# Tuning a minibinder against ribosomal protein uS10

The starting design is a 69-residue minibinder that lays its four strands and a helix against the strands and loops of its target, the small ribosomal subunit protein uS10 from Halobacteriales. All structures and outcomes here are model-based predictions, untested at the bench.

Target: MPFVTKLSFESGDREVLDRVVNDIKERAAHKGVQLKGPHPHPATEVSAPQYKRLQPGDGFEPWKFSVYTRDIEIHDHDQFAREVAGDEYPESIHVEANVEQRSGVGT

Starting binder: SKKFVFKTPTEEAREYIEARKESGVDGPEIDPENPNTFVFSFEDDDGDPVRLVIEADDPDYAVVYLYIN

Predicted complex (target, then binder):
């Protein structure tokens, strides 16, 4: 029964994020595992509250951080998918994994 | 609940800490065992807690944790 493991990697550290997902892609290629992605999402922003209103010109400077996301899919390779989902990543990386059973209906 | 982790230059993180102190908002909580770790507690528009934790041990890069609901 075909399986797709979808993984979403999220980080505020773009350089580390790309290294992590590219390493996974390379490992998949060496093992002959079908992997789709990494697919980037548009960056989002998060902000810490503004604290400073004392500067001339009314400069409110929130502390803004960019958050990056890369999605991958691992097809029909449960062992590799479990290794990737259960691996230890730098603390700046958040990983979510979802397993879907594909029926093979449609395209 | 969601956690974001960022790396930022330590100088930038320290500037934020000083700016918050100057704004008249409550200062950071400091863990006596981790004197370079600064904890700020806020609420979002819905009244849900938000925490910002800054670890500024390294002279070059600070680690910033943002916990949101």
């Amino acid at each position: 029964m075909p399986f797709v493991t979808k993984l979403s990697f999220e980080s505020g550290d773009r350089e580390v994020l790309d290294r992590v997902v590219n390493d996974i892609k390379e490992r998949a290629a060496h093992k002959g595992v079908q992997l789709k992605g990494p697919h980037p999402h548009p960056a989002t922003e998060v902000s810490a509250p503004q604290y400073k209103r004392l500067q001339p010109g009314d400069g409110f400077e929130p502390w803004k951080f960019s958050v990056y996301t890369r999605d991958i899919e691992i097809h029909d390779h449960d062992q590799f998918a479990r290794e990737v989902a259960g691996d230890e990543y730098p603390e700046s990386i958040h990983v979510e994994a979802n397993v879907e059973q594909r029926s093979g209906v449609g395209t | 609940s969601k956690k974001f982790v960022f790396k930022t230059p330590t100088e930038e993180a320290r500037e934020y800490i000083e700016a918050r102190k100057e704004s008249g908002v409550d200062g950071p909580e400091i863990d006596p065992e981790n004197p370079n770790t600064f904890v700020f507690s806020f609420e979002d528009d819905d009244g849900d807690p938000v925490r910002l934790v800054i670890e500024a041990d390294d002279p070059d890069y600070a680690v910033v944790y943002l916990y949101i609901n």

On the binder's first strand, K2 forms a salt bridge with target E10, while F4 and F6 cover target V46 and V67. Binder T8, E12, A13, Y16, I54 and V64 gather around target W63, and binder R20, V25 and F42 meet target Y51.

Mutations are always in the binder, and each mutant is compared with its parent, the best design so far.

## Mutant 1: F6N + Y65N

Carrying F6N + Y65N, the binder is predicted to attach less firmly. In the parent, F6 rests on target G12, V46, F65 and V67, and Y65 on strand 4 leans against target E91. The mutant has no reliable pose. Putting a small polar amide on a largely nonpolar patch is a plausible cause, though the two mutations cannot be separated.

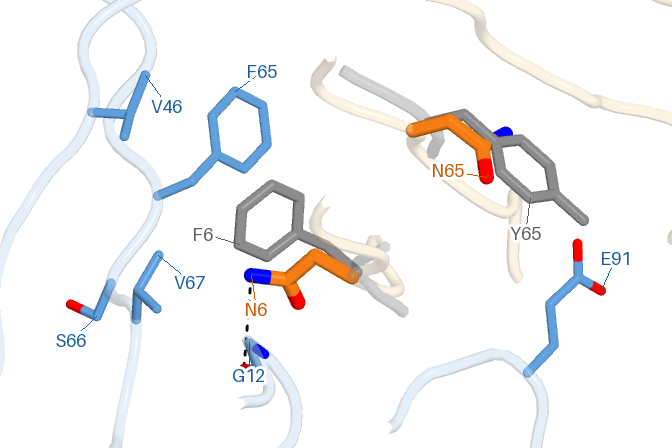
F6N + Y65N near target G12, V46, F65, V67 and E91, with old side chains gray, new ones orange and target residues blue. In every panel, a dashed line is a polar contact in that particular model; the text counts only contacts that most of the models share.

## Mutant 2: F6Y + T8I

The verdict on F6Y + T8I is a predicted gain. Binder Y6 keeps an aromatic ring against target G12 and F65, and trades contacts with target V46 and V67 for packing and a backbone hydrogen bond at target S66. Further along strand 1, I8 touches target W63 as threonine does, but offers a greasier surface. Either change could be responsible, and both go into the new parent.

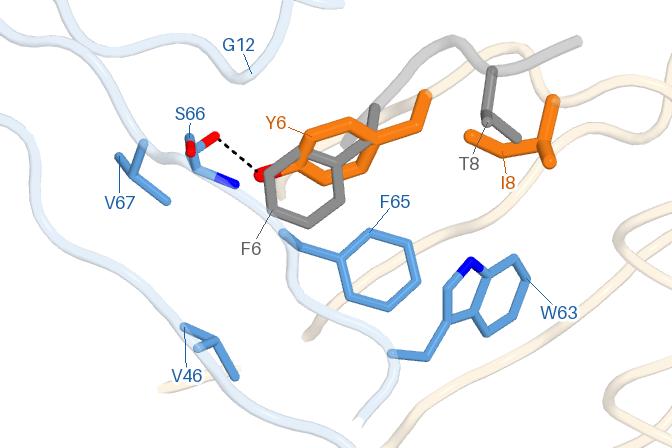
F6Y + T8I beside target G12, W63, F65 and S66.

## Mutant 3: E12K + F42N

With E12K + F42N, this binder is expected to grip the target worse. On the helix, E12 hydrogen bonds to target W63, whereas K12 finds no lasting partner; lysine cannot accept a hydrogen bond from an indole NH. On strand 2, F42 covers target A48 and P49, but the smaller N42 reaches only the proline. New contacts from binder L52 and I68 apparently fail to compensate, and the parent stays.

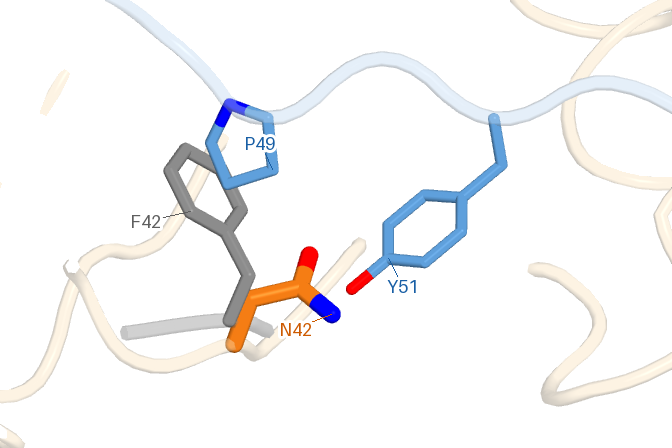
F42N near target P49 and Y51, with the old binder laid onto the new pose.

## Mutant 4: R20L

Carrying R20L, the binder is predicted to attach about as firmly as before. This helix position swaps its contact with target Y51 for one with target W63. Binder V25, V50 and V64 pick up contacts, while E12 lets go of target W63 and Y16 leaves target A48. The gains and losses seem to cancel, and R20 is retained.

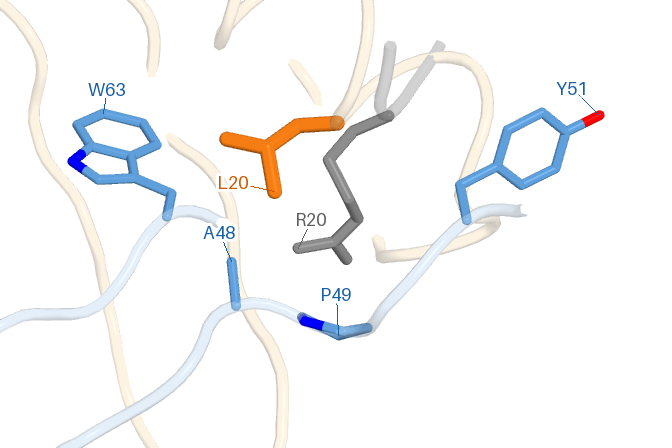
R20L among target A48, P49, Y51 and W63.

## Mutant 5: F4D + Y65L

For F4D + Y65L, the computed verdict is a loss. Binder F4 lies across target E10, S11 and V67, and Y65 only grazes target E91. Neither replacement holds a contact. The pose shifts, giving binder K7 a backbone hydrogen bond with target G12 but breaking the salt bridge from K3 to target E91. F4D is the likelier culprit, since it removes a ring and brings negative charge near target E10. Neither mutation is kept.

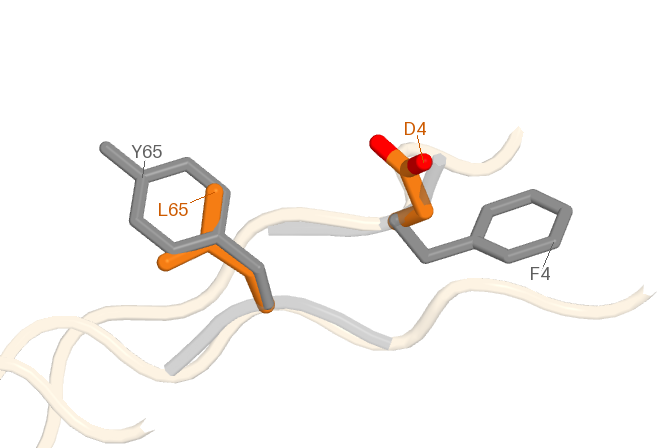
F4D + Y65L, with the old binder laid onto the new pose and no target residue near enough to draw.

## Mutant 6: F4S + Y6M

With F4S + Y6M, the modelled grip is far worse. In the parent, these two rings span target E10 to G12 and F65 to V67; without them the binder cannot be placed with confidence. Serine has little surface to bury, and methionine has neither tyrosine's flat face nor its hydroxyl. Strand 1 probably loses its main anchors, and the pair is dropped.

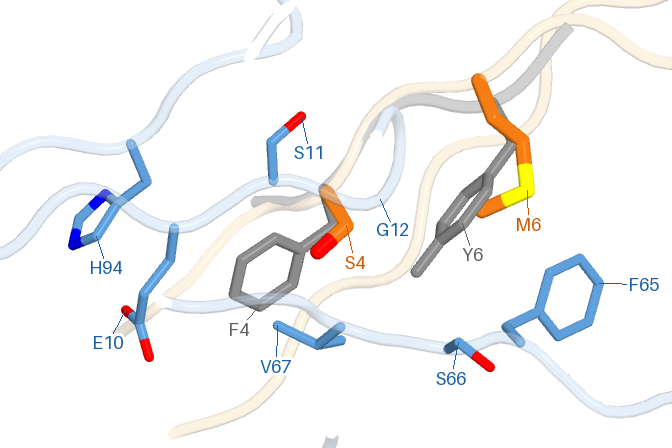
F4S + Y6M laid onto the parent's pose, near target E10, S11, G12, F65, S66 and V67.

## Mutant 7: K2R + D46N

Carrying K2R + D46N, the binder is expected to attach more firmly. Like the lysine it replaces, R2 pairs with target E10 and rests against target H94. Binder position 46, in a loop, makes no stable contact either way, so the contacts leave the gain unexplained. Arginine's broad guanidinium may fit better, or shedding a negative charge may help. Both mutations carry forward.

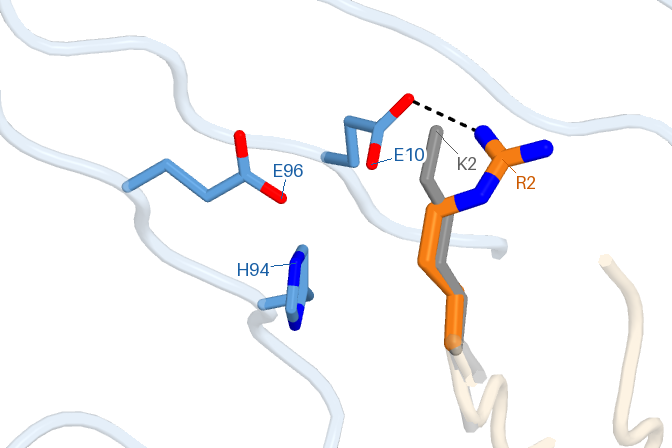
K2R beside target E10, H94 and E96.

## Mutant 8: A19N

A19N comes out as a predicted gain. Alanine at this helix position has no steady partner, while asparagine hydrogen bonds to target Q50 and sits against both that residue and target F60. The longer polar side chain appears to extend the interface, and amides pair well because each can donate and accept hydrogen bonds. N19 joins the parent.

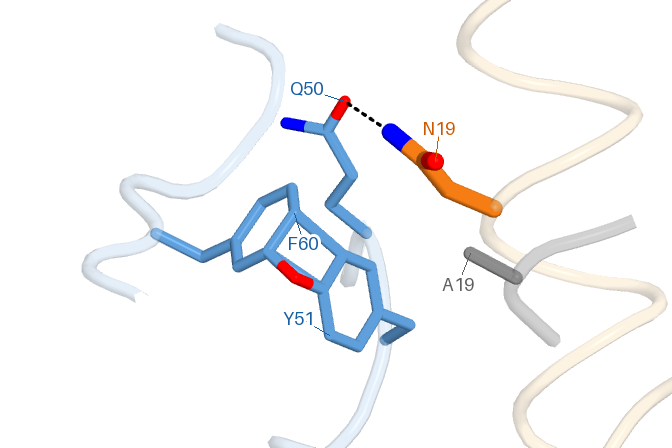
A19N near target Q50, Y51 and F60.

## Mutant 9: A13L

With A13L, this binder is predicted to grip worse. Alanine and leucine both merely brush target W63, so the extra bulk buys little. Binder V50 gains a contact with target V46, but the hydrogen bonds from N19 to target Q50 and from R20 to the target P49 backbone disappear, as does the contact of L66 with target F65. Leucine may nudge the helix out of position. A13 stays.

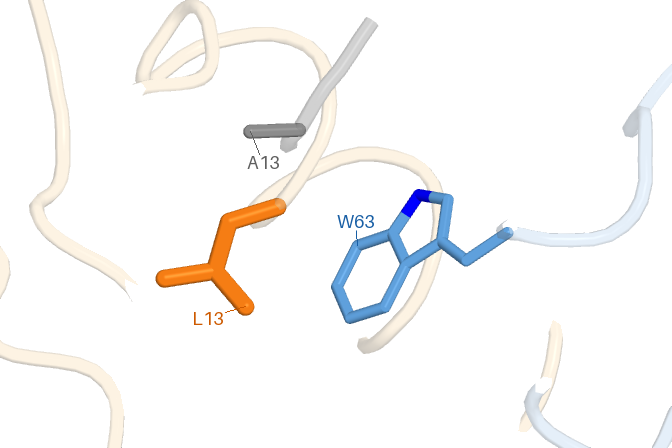
A13L next to target W63.

## Mutant 10: Y16M

Carrying Y16M, the binder attaches far less firmly in the model. From the helix, Y16 bridges target A48, P49, Q50 and W63 and hydrogen bonds to the proline's backbone. Methionine keeps only the tryptophan contact. Binder E12 and N19 also lose their hydrogen bonds to the target, which suggests that the rigid tyrosine helps seat its neighbours. The parent is unchanged.

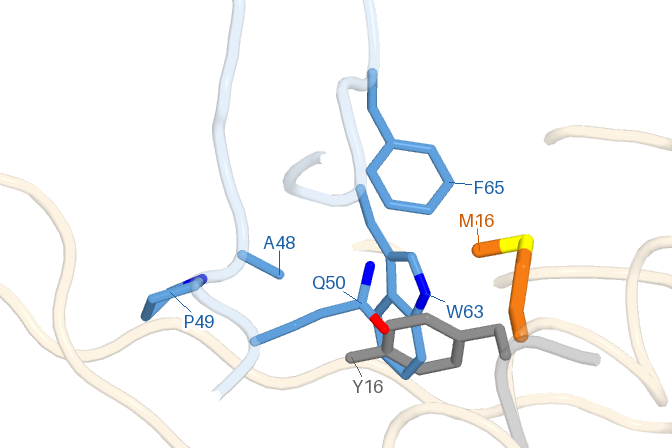
Y16M among target A48, P49, Q50, W63 and F65.

## Mutant 11: E12Q + Y16F

The predicted verdict on E12Q + Y16F is a loss. Binder F16 still covers target A48 and W63, but gives up target P49 and Q50, including the backbone hydrogen bond. Binder Q12 only skims target W63, with no hydrogen bond. The milder drop than with Y16M hints that the ring is useful in itself, although the cost of the missing hydroxyl cannot be separated from that of E12Q. Neither is kept.

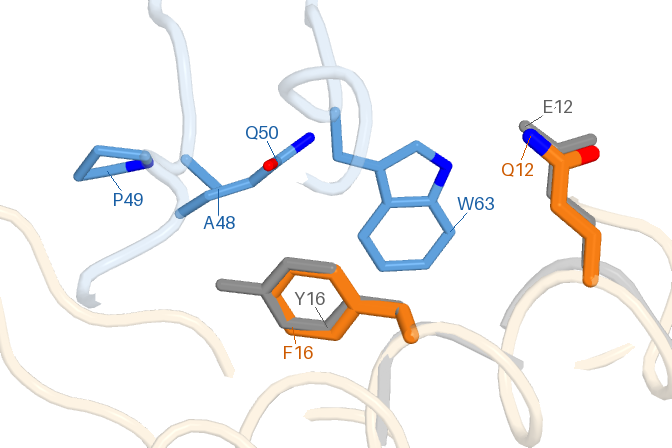
E12Q + Y16F near target A48, P49, Q50 and W63.

## Mutant 12: Y6E

With Y6E, the computed grip is far worse. The parent's Y6 packs against target G12, F65 and S66, whereas the mutant yields no trustworthy pose. This single change shows how much depends on the position. Glutamate presumably supplies too little nonpolar surface and a charge that is costly to bury, so Y6 remains.

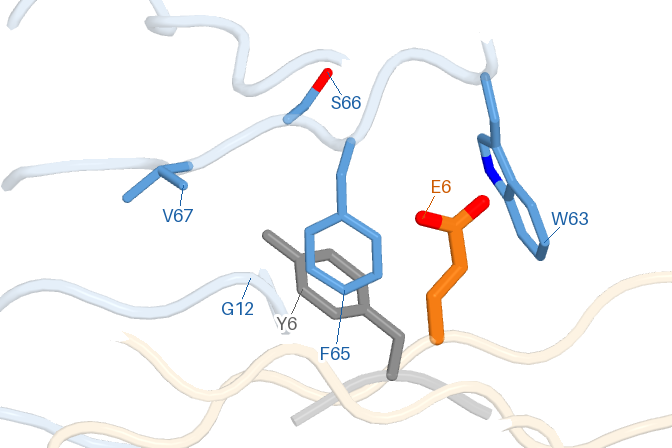
Y6E beside target G12, W63, F65, S66 and V67.

## Mutant 13: Y6W + E22D

Carrying Y6W + E22D, the binder is predicted to attach far less firmly. Binder W6 keeps the hydrogen bond to the target S66 backbone and touches target G12, V46, F65 and V67. On the helix, position 22 goes from grazing target L54 to contacting target K52.

Those contacts hardly explain so large a drop. However, binder F42 loses target V46 and S47, and binder L52 loses target F65, so the bigger ring may lever the sheet away. E22D could also contribute, and both are discarded.

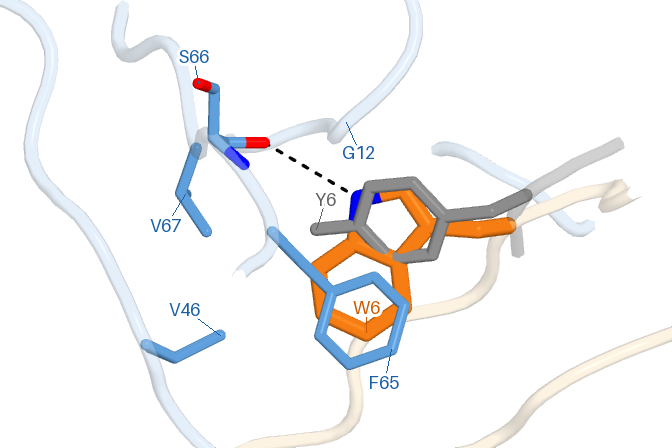
Y6W among target G12, V46, F65, S66 and V67.

## Mutant 14: V5I

For V5I, the modelled verdict is a gain. Both side chains lie against target E91 and S92, so no new partner accounts for it. Isoleucine keeps the beta branching that suits a strand, and its extra carbon may fill the same space more snugly. This mutant becomes the parent.

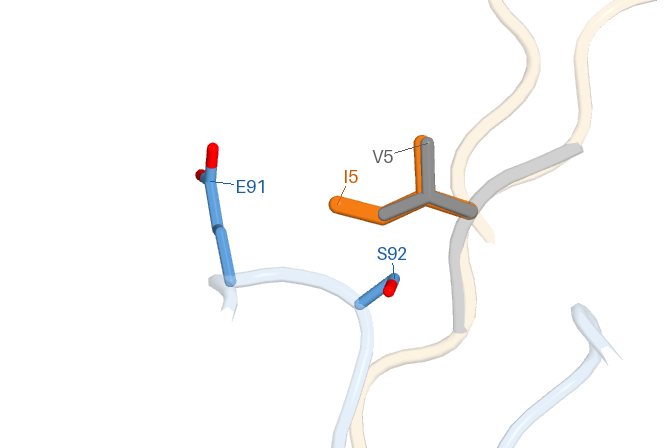
V5I beside target E91 and S92.

## Mutant 15: R20E + I54E

With R20E + I54E, this binder is expected to grip far worse. Binder R20 hydrogen bonds to the backbone of target P49, while E20 bonds to that of target Y51 and K52. On strand 3, I54 touches target W63, but E54 holds no contact. Binder E12 also loses that tryptophan, and Y16 loses target Q50.

Since position 20 tolerates leucine, a charge in the nonpolar cradle around target W63 is the stronger suspect, though R20E cannot be cleared. The parent stands.

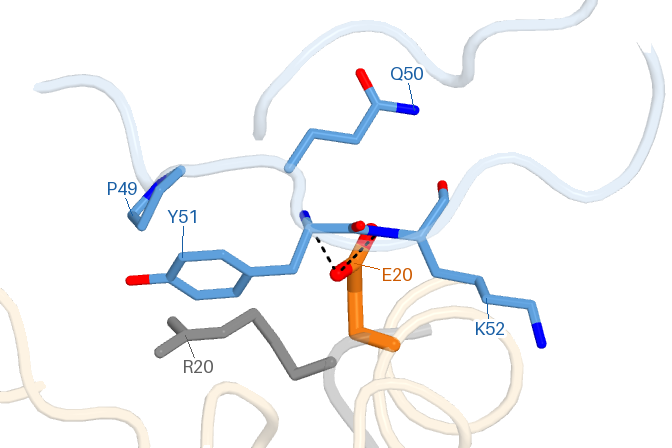
R20E near target P49, Q50, Y51 and K52.

## Mutant 16: S23A

Carrying S23A, the binder is predicted to attach with about equal firmness. Serine and alanine at this helix position both rest against target Y51, which suggests that the hydroxyl adds little. S23 is retained.

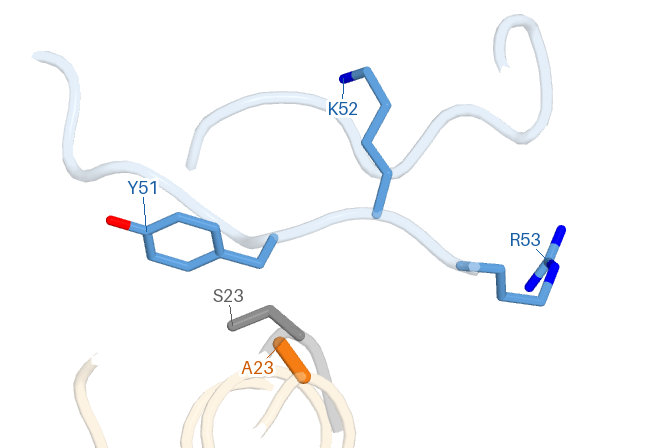
S23A beside target Y51, K52 and R53.

## The best design and what the target wants

The best design carries K2R + V5I + F6Y + T8I + A19N + D46N. It is predicted to bind far better than the start, with a confidently modelled interface.

Final binder: SRKFIYKIPTEEAREYIENRKESGVDGPEIDPENPNTFVFSFEDDNGDPVRLVIEADDPDYAVVYLYIN

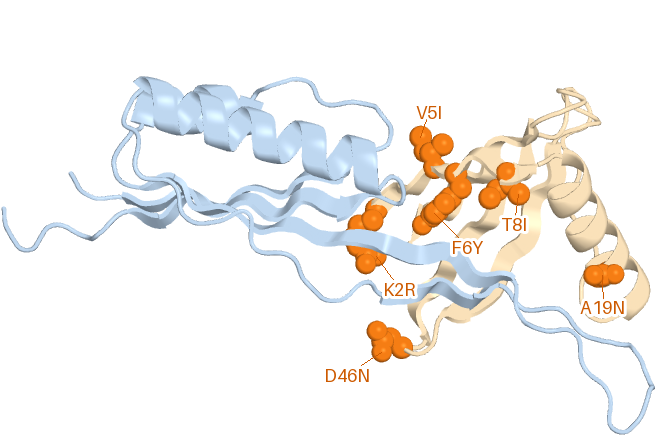
The final complex, with the target pale blue, the binder pale orange and side chains that differ from the start as orange spheres.

The predictions favor two tyrosine anchors that combine ring packing with a hydrogen bond to the target backbone: binder Y6 at target S66, and binder Y16 at target P49. Along strand 1, they favor arginine at position 2 facing target E10, phenylalanine at 4 and isoleucine at 5. On the helix, they favor a small residue at 13 and asparagine at 19 to reach target Q50.

Nonpolar side chains appear to complete the fit, with binder I8 and I54 joining E12 around target W63, and binder F42 lying along target V46 to P49. The evidence for these, as for positions 2 and 4, comes from paired mutations. R20L and S23A are tolerated.

The changes the predictions most clearly disfavor are glutamate at binder position 6, methionine at 16 and leucine at 13. Judging from the double mutants, it also looks best to avoid an oversized ring at 6, small polar residues at 4 or 42, and a negative charge at 54.